# Design review: a nanobody against TrmB from Halobacteria

The starting design is a 125-residue nanobody (VHH) with no well-defined position on its target, the sugar-specific transcriptional regulator TrmB from Halobacteria. Every structure and binding outcome described here is computed, not measured.

Target sequence: MQRPIQSNSPSGTGLSTMPADLESPRAKLVYLYLSTQGDASITDLQNGLEMKKLSLYSILGTLRERGLVDQDAERYRIA

Starting nanobody: QVQLQESGGGLVQAGGSLRLSCAASGRTLGVVTIGWFRQAPGKEREFVAAIHLISDETKYVDSVKGRFTISRDNSKNTVYLEMNSLKPEDTAVYYCGARLLSPIISPEPEKYAYWGQGTQVTVSS

A model of the two together, with the target as the first chain:
């Protein structure tokens, strides 16, 4: 056992708010982008993550189906 | 503002081992890659190894495969480079760099947004 004087806080890392059941690294990155940069358009995501739009639409669709991301017009954000 | 601090360098005989540490602090949210680079006098900064903090993927330059191991300690915001079977050719200043929000590990120093000050590794023959 380690007594986590500093570690029982949520890890204190950039990953502390990511849903634990996201298995795809790319889905984790899209989620992390939205959680750190705020809402974003598909073009913002494409430029920021260097991912193809087709991949992004697929990932965002899955994230929306799971209730993790909302879409308002052409902008996406954490639900 | 991400701050990186390398430690663990020093003088070692050929065949010996060192473990370098890269401690990250500050606004580390969004840092997804930590890479190790090295620079010998009169040479360009050379990619050594990197770890992607989301996928746990690692990448190594061919000359260190089997000798160097990159790893991380999630609880300490620290990445390690274990260097075994050191050779005089490994002598250099070692730097860690941090890359933001990308799905891939890049060997290009230009892709890394933040850098530490470096730690000297000297391997005597």

Residues are numbered sequentially along each chain, not by an antibody scheme. Substitutions are always in the binder, and each variant is compared with the reference, meaning the best design so far.

## CDR1 and CDR2

The first variant, L29->H/L53->E/I54->E, replaces three hydrophobic residues with polar ones; none has an assignable contact in the unplaced starting design. The predicted result is a loss of binding relative to the reference. The variant also lacks a settled pose, so contacts cannot explain the loss or assign it to one substitution.

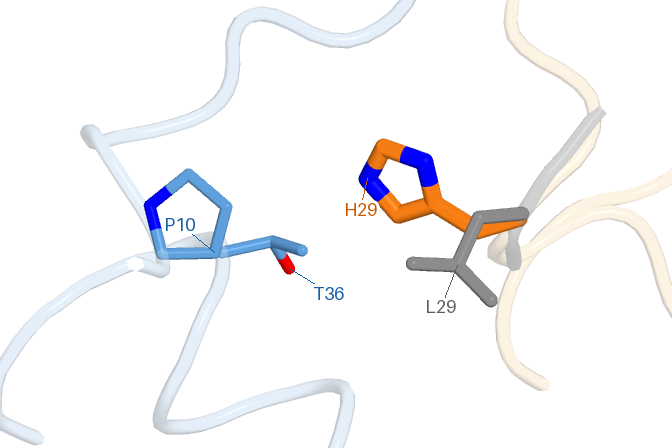
L29->H near target P10 and T36, with the old binder laid onto the new pose, the old side chain in gray, the new one in orange and target residues in blue. Here and below, any dashes link polar atoms that lie close in one sampled model; a bond that most other predictions lack is treated as absent in the text.

S55->V exchanges a CDR2 serine, likewise without known partners, for a small hydrophobic residue. Predicted affinity is roughly maintained. The binder's position stays uncertain, and the starting design remains the reference.

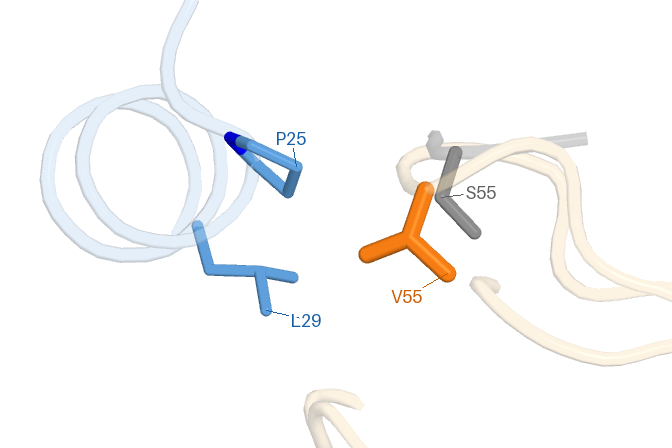
S55->V with target P25 and L29.

## CDR3 and the neighbouring CDR1

L101->Y puts an aromatic ring and a hydroxyl into CDR3, where the leucine has no established contact. It is worth a look, because it improves predicted binding. The nanobody now takes a defined pose, with its Y101 against target L32, Y33 and Q37 and hydrogen bonded to T36 and Q37. Tyrosine probably suits this partly greasy, partly polar helical surface because it can both pack and hydrogen bond. This variant becomes the reference.

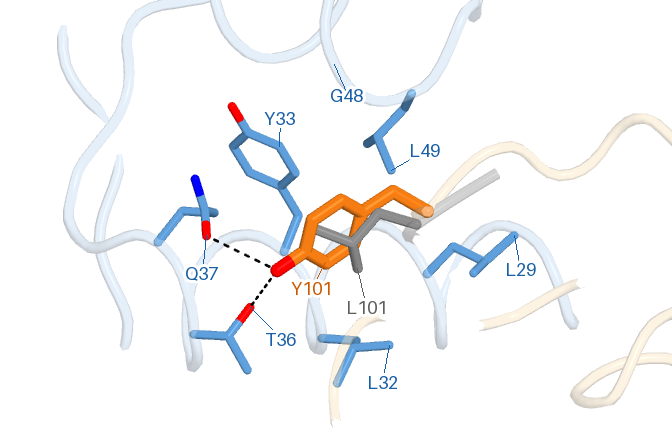
L101->Y with target L32, Y33, T36 and Q37.

V32->M/R99->N/S102->W alters three interface residues: binder V32 rests on target L29, R99 forms a salt bridge with target E50, and S102 hydrogen bonds to that same glutamate. The computed outcome is strongly negative for binding, and the pose becomes unreliable. Losing the charge pair, losing the serine hydroxyl and adding bulk could each contribute, but they cannot be separated here.

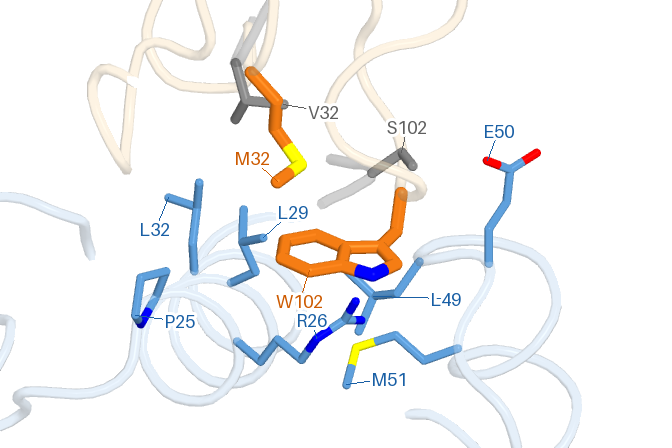
S102->W and V32->M near target L29, L49, E50 and M51, with the variant laid onto the earlier design's pose.

Y101->I replaces the tyrosine that touches target L32, Y33, T36 and Q37. Against the target, this form is predicted to perform worse than the reference. Like the original leucine, isoleucine gives no dependable pose, which suggests that hydrophobicity alone is insufficient here.

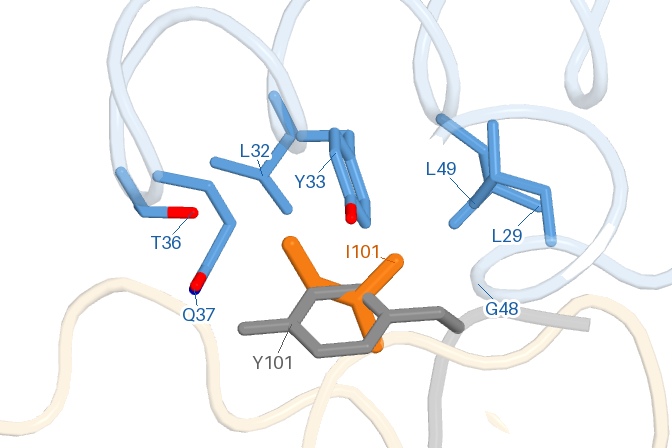
Y101->I with target L32, Y33, T36 and Q37.

In L29->M/V32->I/S102->D, the outgoing binder L29 lies against target L15 and T36, V32 against target L29, and S102 bonds to target E50. The result is a large predicted loss, with no trustworthy placement. An aspartate beside E50 would be expected to repel it, although the two CDR1 substitutions may share the blame.

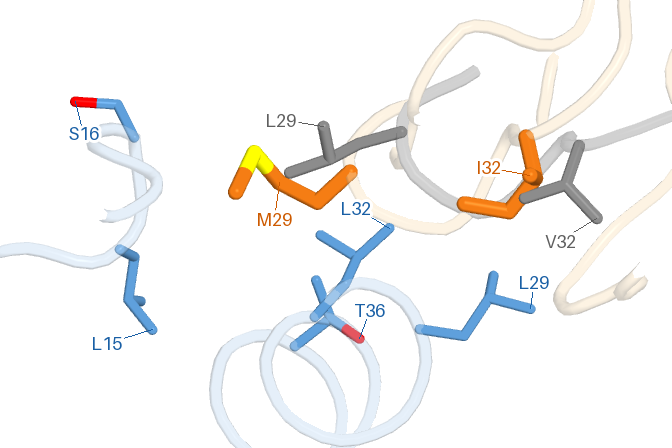
L29->M and V32->I with target L15, L29, L32 and T36.

I104->F enlarges a CDR3 side chain that only grazes target E50. Predicted affinity is about unchanged. The phenylalanine packs against E50, but binder L29 loses target L15 and binder P103 loses target M51, so gains and losses may cancel. The reference keeps I104.

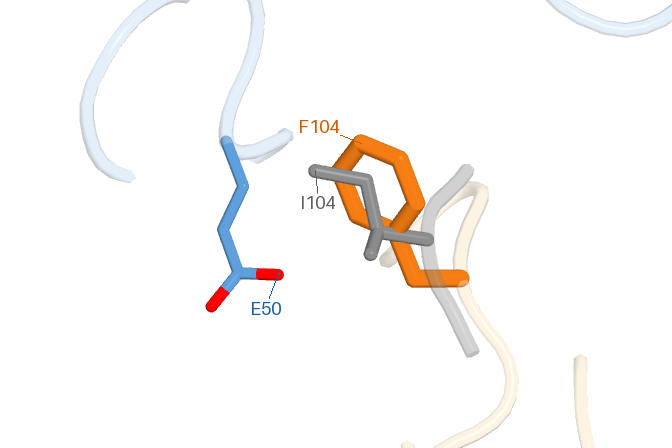
I104->F with target E50.

V32->Y changes only the CDR1 valine that sits on target L29. It severely impairs predicted binding, and the model no longer places the binder with confidence. The likely cause is too little room for a ring. Both earlier enlargements at this position also belong to losing variants, though neither is isolated.

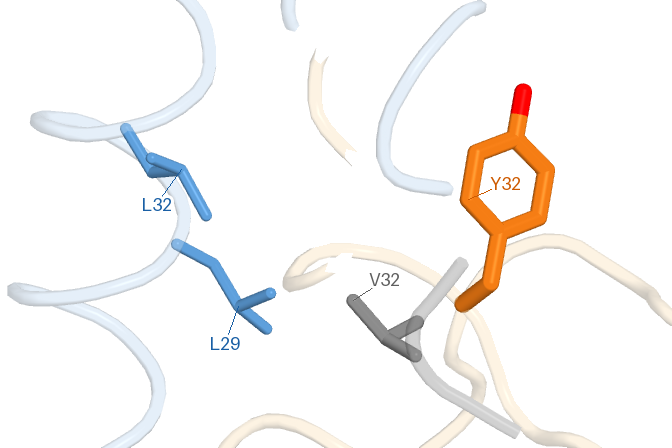
V32->Y with target L29 and L32.

Y101->K swaps the tyrosine, with its packing around target Y33 and its bonds to T36 and Q37, for a flexible cation. The computed effect on binding is sharply negative, and the defined pose disappears. Lysine can donate hydrogen bonds, but it presumably cannot replace the ring's broad, rigid surface.

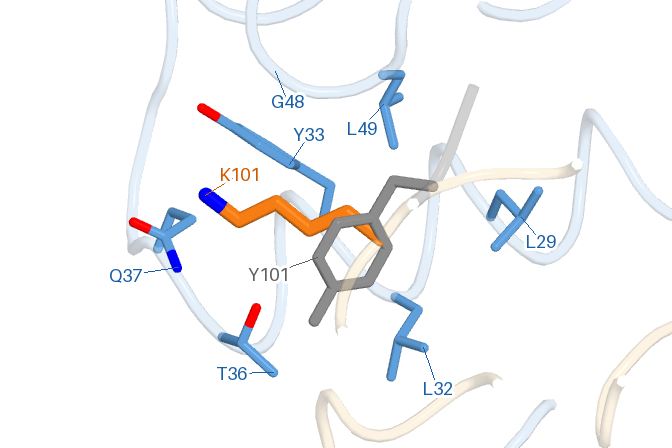
Y101->K with target L32, Y33, T36 and Q37.

## The surface around target L29 and E50

P103->A removes a CDR3 proline that contacts target R26, L29 and M51. This form is predicted to bind far better than the reference. A103 keeps the contact with M51 and makes a backbone-to-backbone hydrogen bond with target L49, while binder S102 and I104 both settle against E50.

Proline has no backbone NH and restricts the shape of a loop. Alanine supplies that donor with little bulk, which plausibly lets CDR3 lie closer to the target. The new reference carries L101->Y/P103->A.

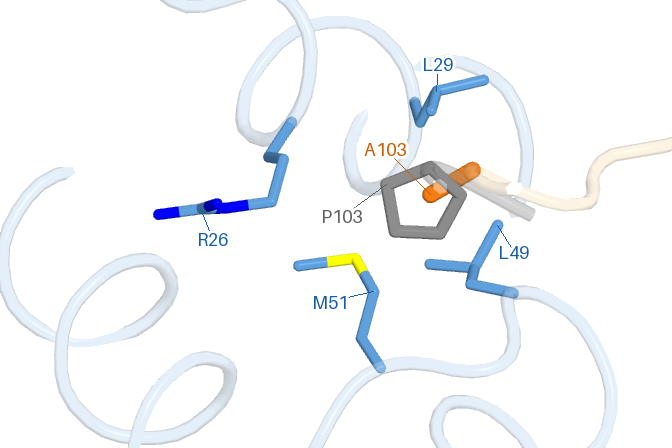
P103->A with target R26, L29, L49 and M51.

H52->N replaces a CDR2 histidine that leans on target L29. The predicted result is a large loss relative to the reference. Asparagine makes no lasting contact with the target, probably because the smaller, more polar amide cannot cover the leucine as the ring does.

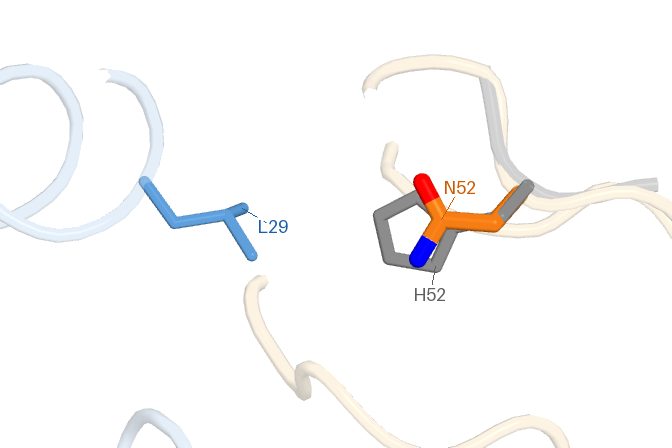
H52->N with target L29.

I104->L changes the branching of a side chain that now packs against target E50. Predicted affinity is essentially maintained, and leucine makes the same contact. Together with the phenylalanine result, this suggests a position that tolerates several hydrophobic shapes. The reference is unchanged.

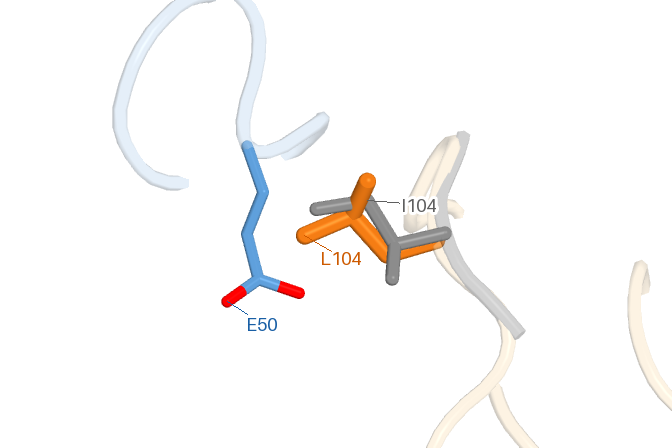
I104->L with target E50.

L53->E/R99->V/A103->L changes one residue with no regular target contact, the arginine paired with target E50, and the alanine that bonds to target L49 and touches M51. The combination greatly weakens predicted binding.

Neither E53 nor V99 holds a contact, and L103 lies against target P25, R26 and L29 without the backbone bond. Binder Y101 gains target L49, but V32 and H52 lose target L29, and S55 loses target P25. The missing salt bridge and a loop displaced by the larger leucine are both plausible causes, and neither is tested alone.

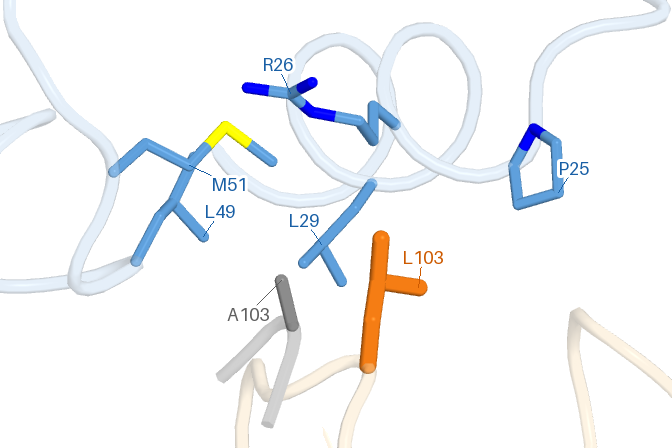
A103->L with target P25, R26, L29, L49 and M51.

Y101->D puts a short acid in place of the tyrosine that spans target L32, Y33, T36 and Q37. The computed outcome is heavily negative for binding. Aspartate touches only Y33 and makes neither hydrogen bond, and binder S102 stops packing on target E50. All the residues tried at 101 fit the inference that this site needs tyrosine's combination of reach, flat surface and polar tip.

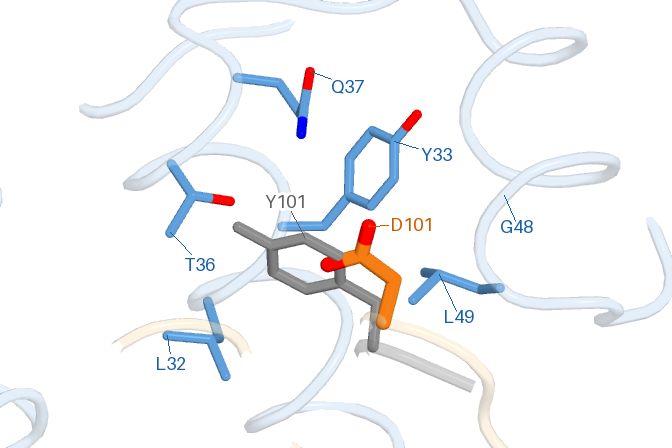
Y101->D with target L32, Y33, T36 and Q37.

## CDR2 on the target helix, and the far side of CDR3

I54->K introduces a charge where the binder's isoleucine packs against target P25, K28 and L29. This form is predicted to perform far worse than the reference, and its pose is uncertain. Lysine probably gives up hydrophobic packing while bringing a like charge close to K28. The earlier loss with glutamate at 54, though not isolated, also fits a preference for a nonpolar residue.

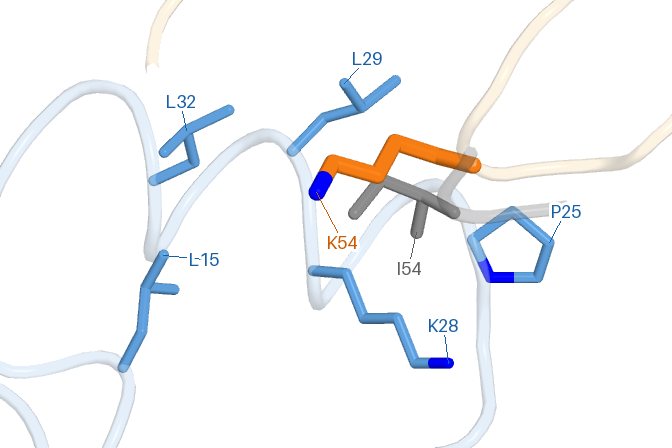
I54->K with target P25, K28 and L29.

S55->L/I104->L/I105->L changes a serine touching target P25, an isoleucine touching target E50, and another isoleucine with no persistent target contact. The result is a predicted gain in binding over the reference.

L55 covers both P25 and R26 of the target, L104 stays on E50, and L105 still makes no stable contact. Binder I54 gives up target P25, and Y101 gives up target L32. The wider reach of L55 is a plausible source of the gain, since I104->L alone is neutral, but no variant isolates it. The neutral S55->V is weak evidence either way, because it comes from a binder without a settled pose. All three substitutions are carried forward.

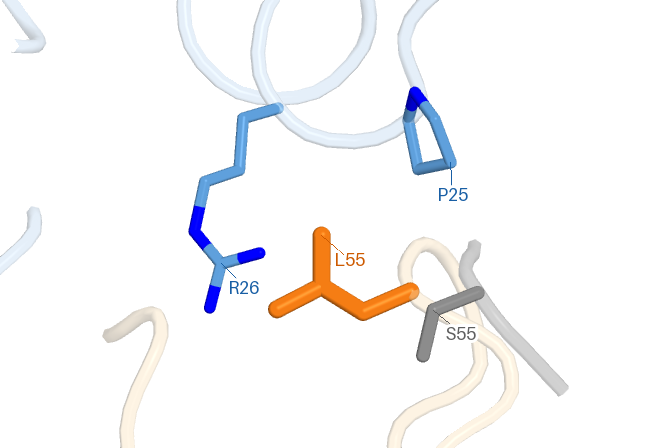
S55->L with target P25 and R26.

## The resulting design

The best design overall is S55->L/L101->Y/P103->A/I104->L/I105->L. It has a confidently modelled interface and is predicted to bind far better than the start.

Final sequence: QVQLQESGGGLVQAGGSLRLSCAASGRTLGVVTIGWFRQAPGKEREFVAAIHLILDETKYVDSVKGRFTISRDNSKNTVYLEMNSLKPEDTAVYYCGARLYSALLSPEPEKYAYWGQGTQVTVSS

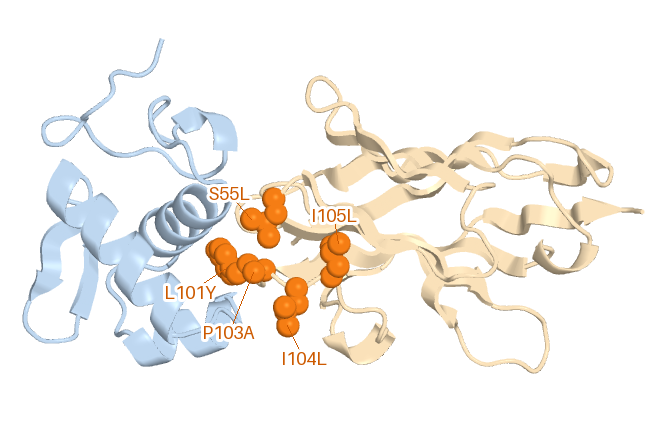
The whole final complex, with the target in pale blue, the binder in pale orange and side chains that differ from the start as orange spheres.

## What the target wants from a binder

In CDR3, the predictions favor tyrosine at 101, packing on target Y33 and Q37 and hydrogen bonding to T36 and Q37. They also favor alanine at 103, small and with a free backbone NH, pairing with target L49 and touching M51. Target E50 takes a salt bridge from R99 and a hydrogen bond from S102, so both are worth keeping, although each is only changed alongside other residues. Position 104 accepts isoleucine, leucine or phenylalanine.

On the helix, the models favor covering target L29 with a compact V32, the ring of H52 and a hydrophobic I54, which also reaches target L15 and K28. Binder L55 extends that packing to target P25 and R26. Binder E57 forms a salt bridge with R26, and binder L29 touches target T13, but neither contact is tested separately.

The predictions argue against aliphatic or charged residues at 101, proline at 103, tyrosine at 32, asparagine at 52 and lysine at 54. With less certainty, they also discourage extra bulk at 103, an acid or large ring at 102, and removing the positive charge at 99.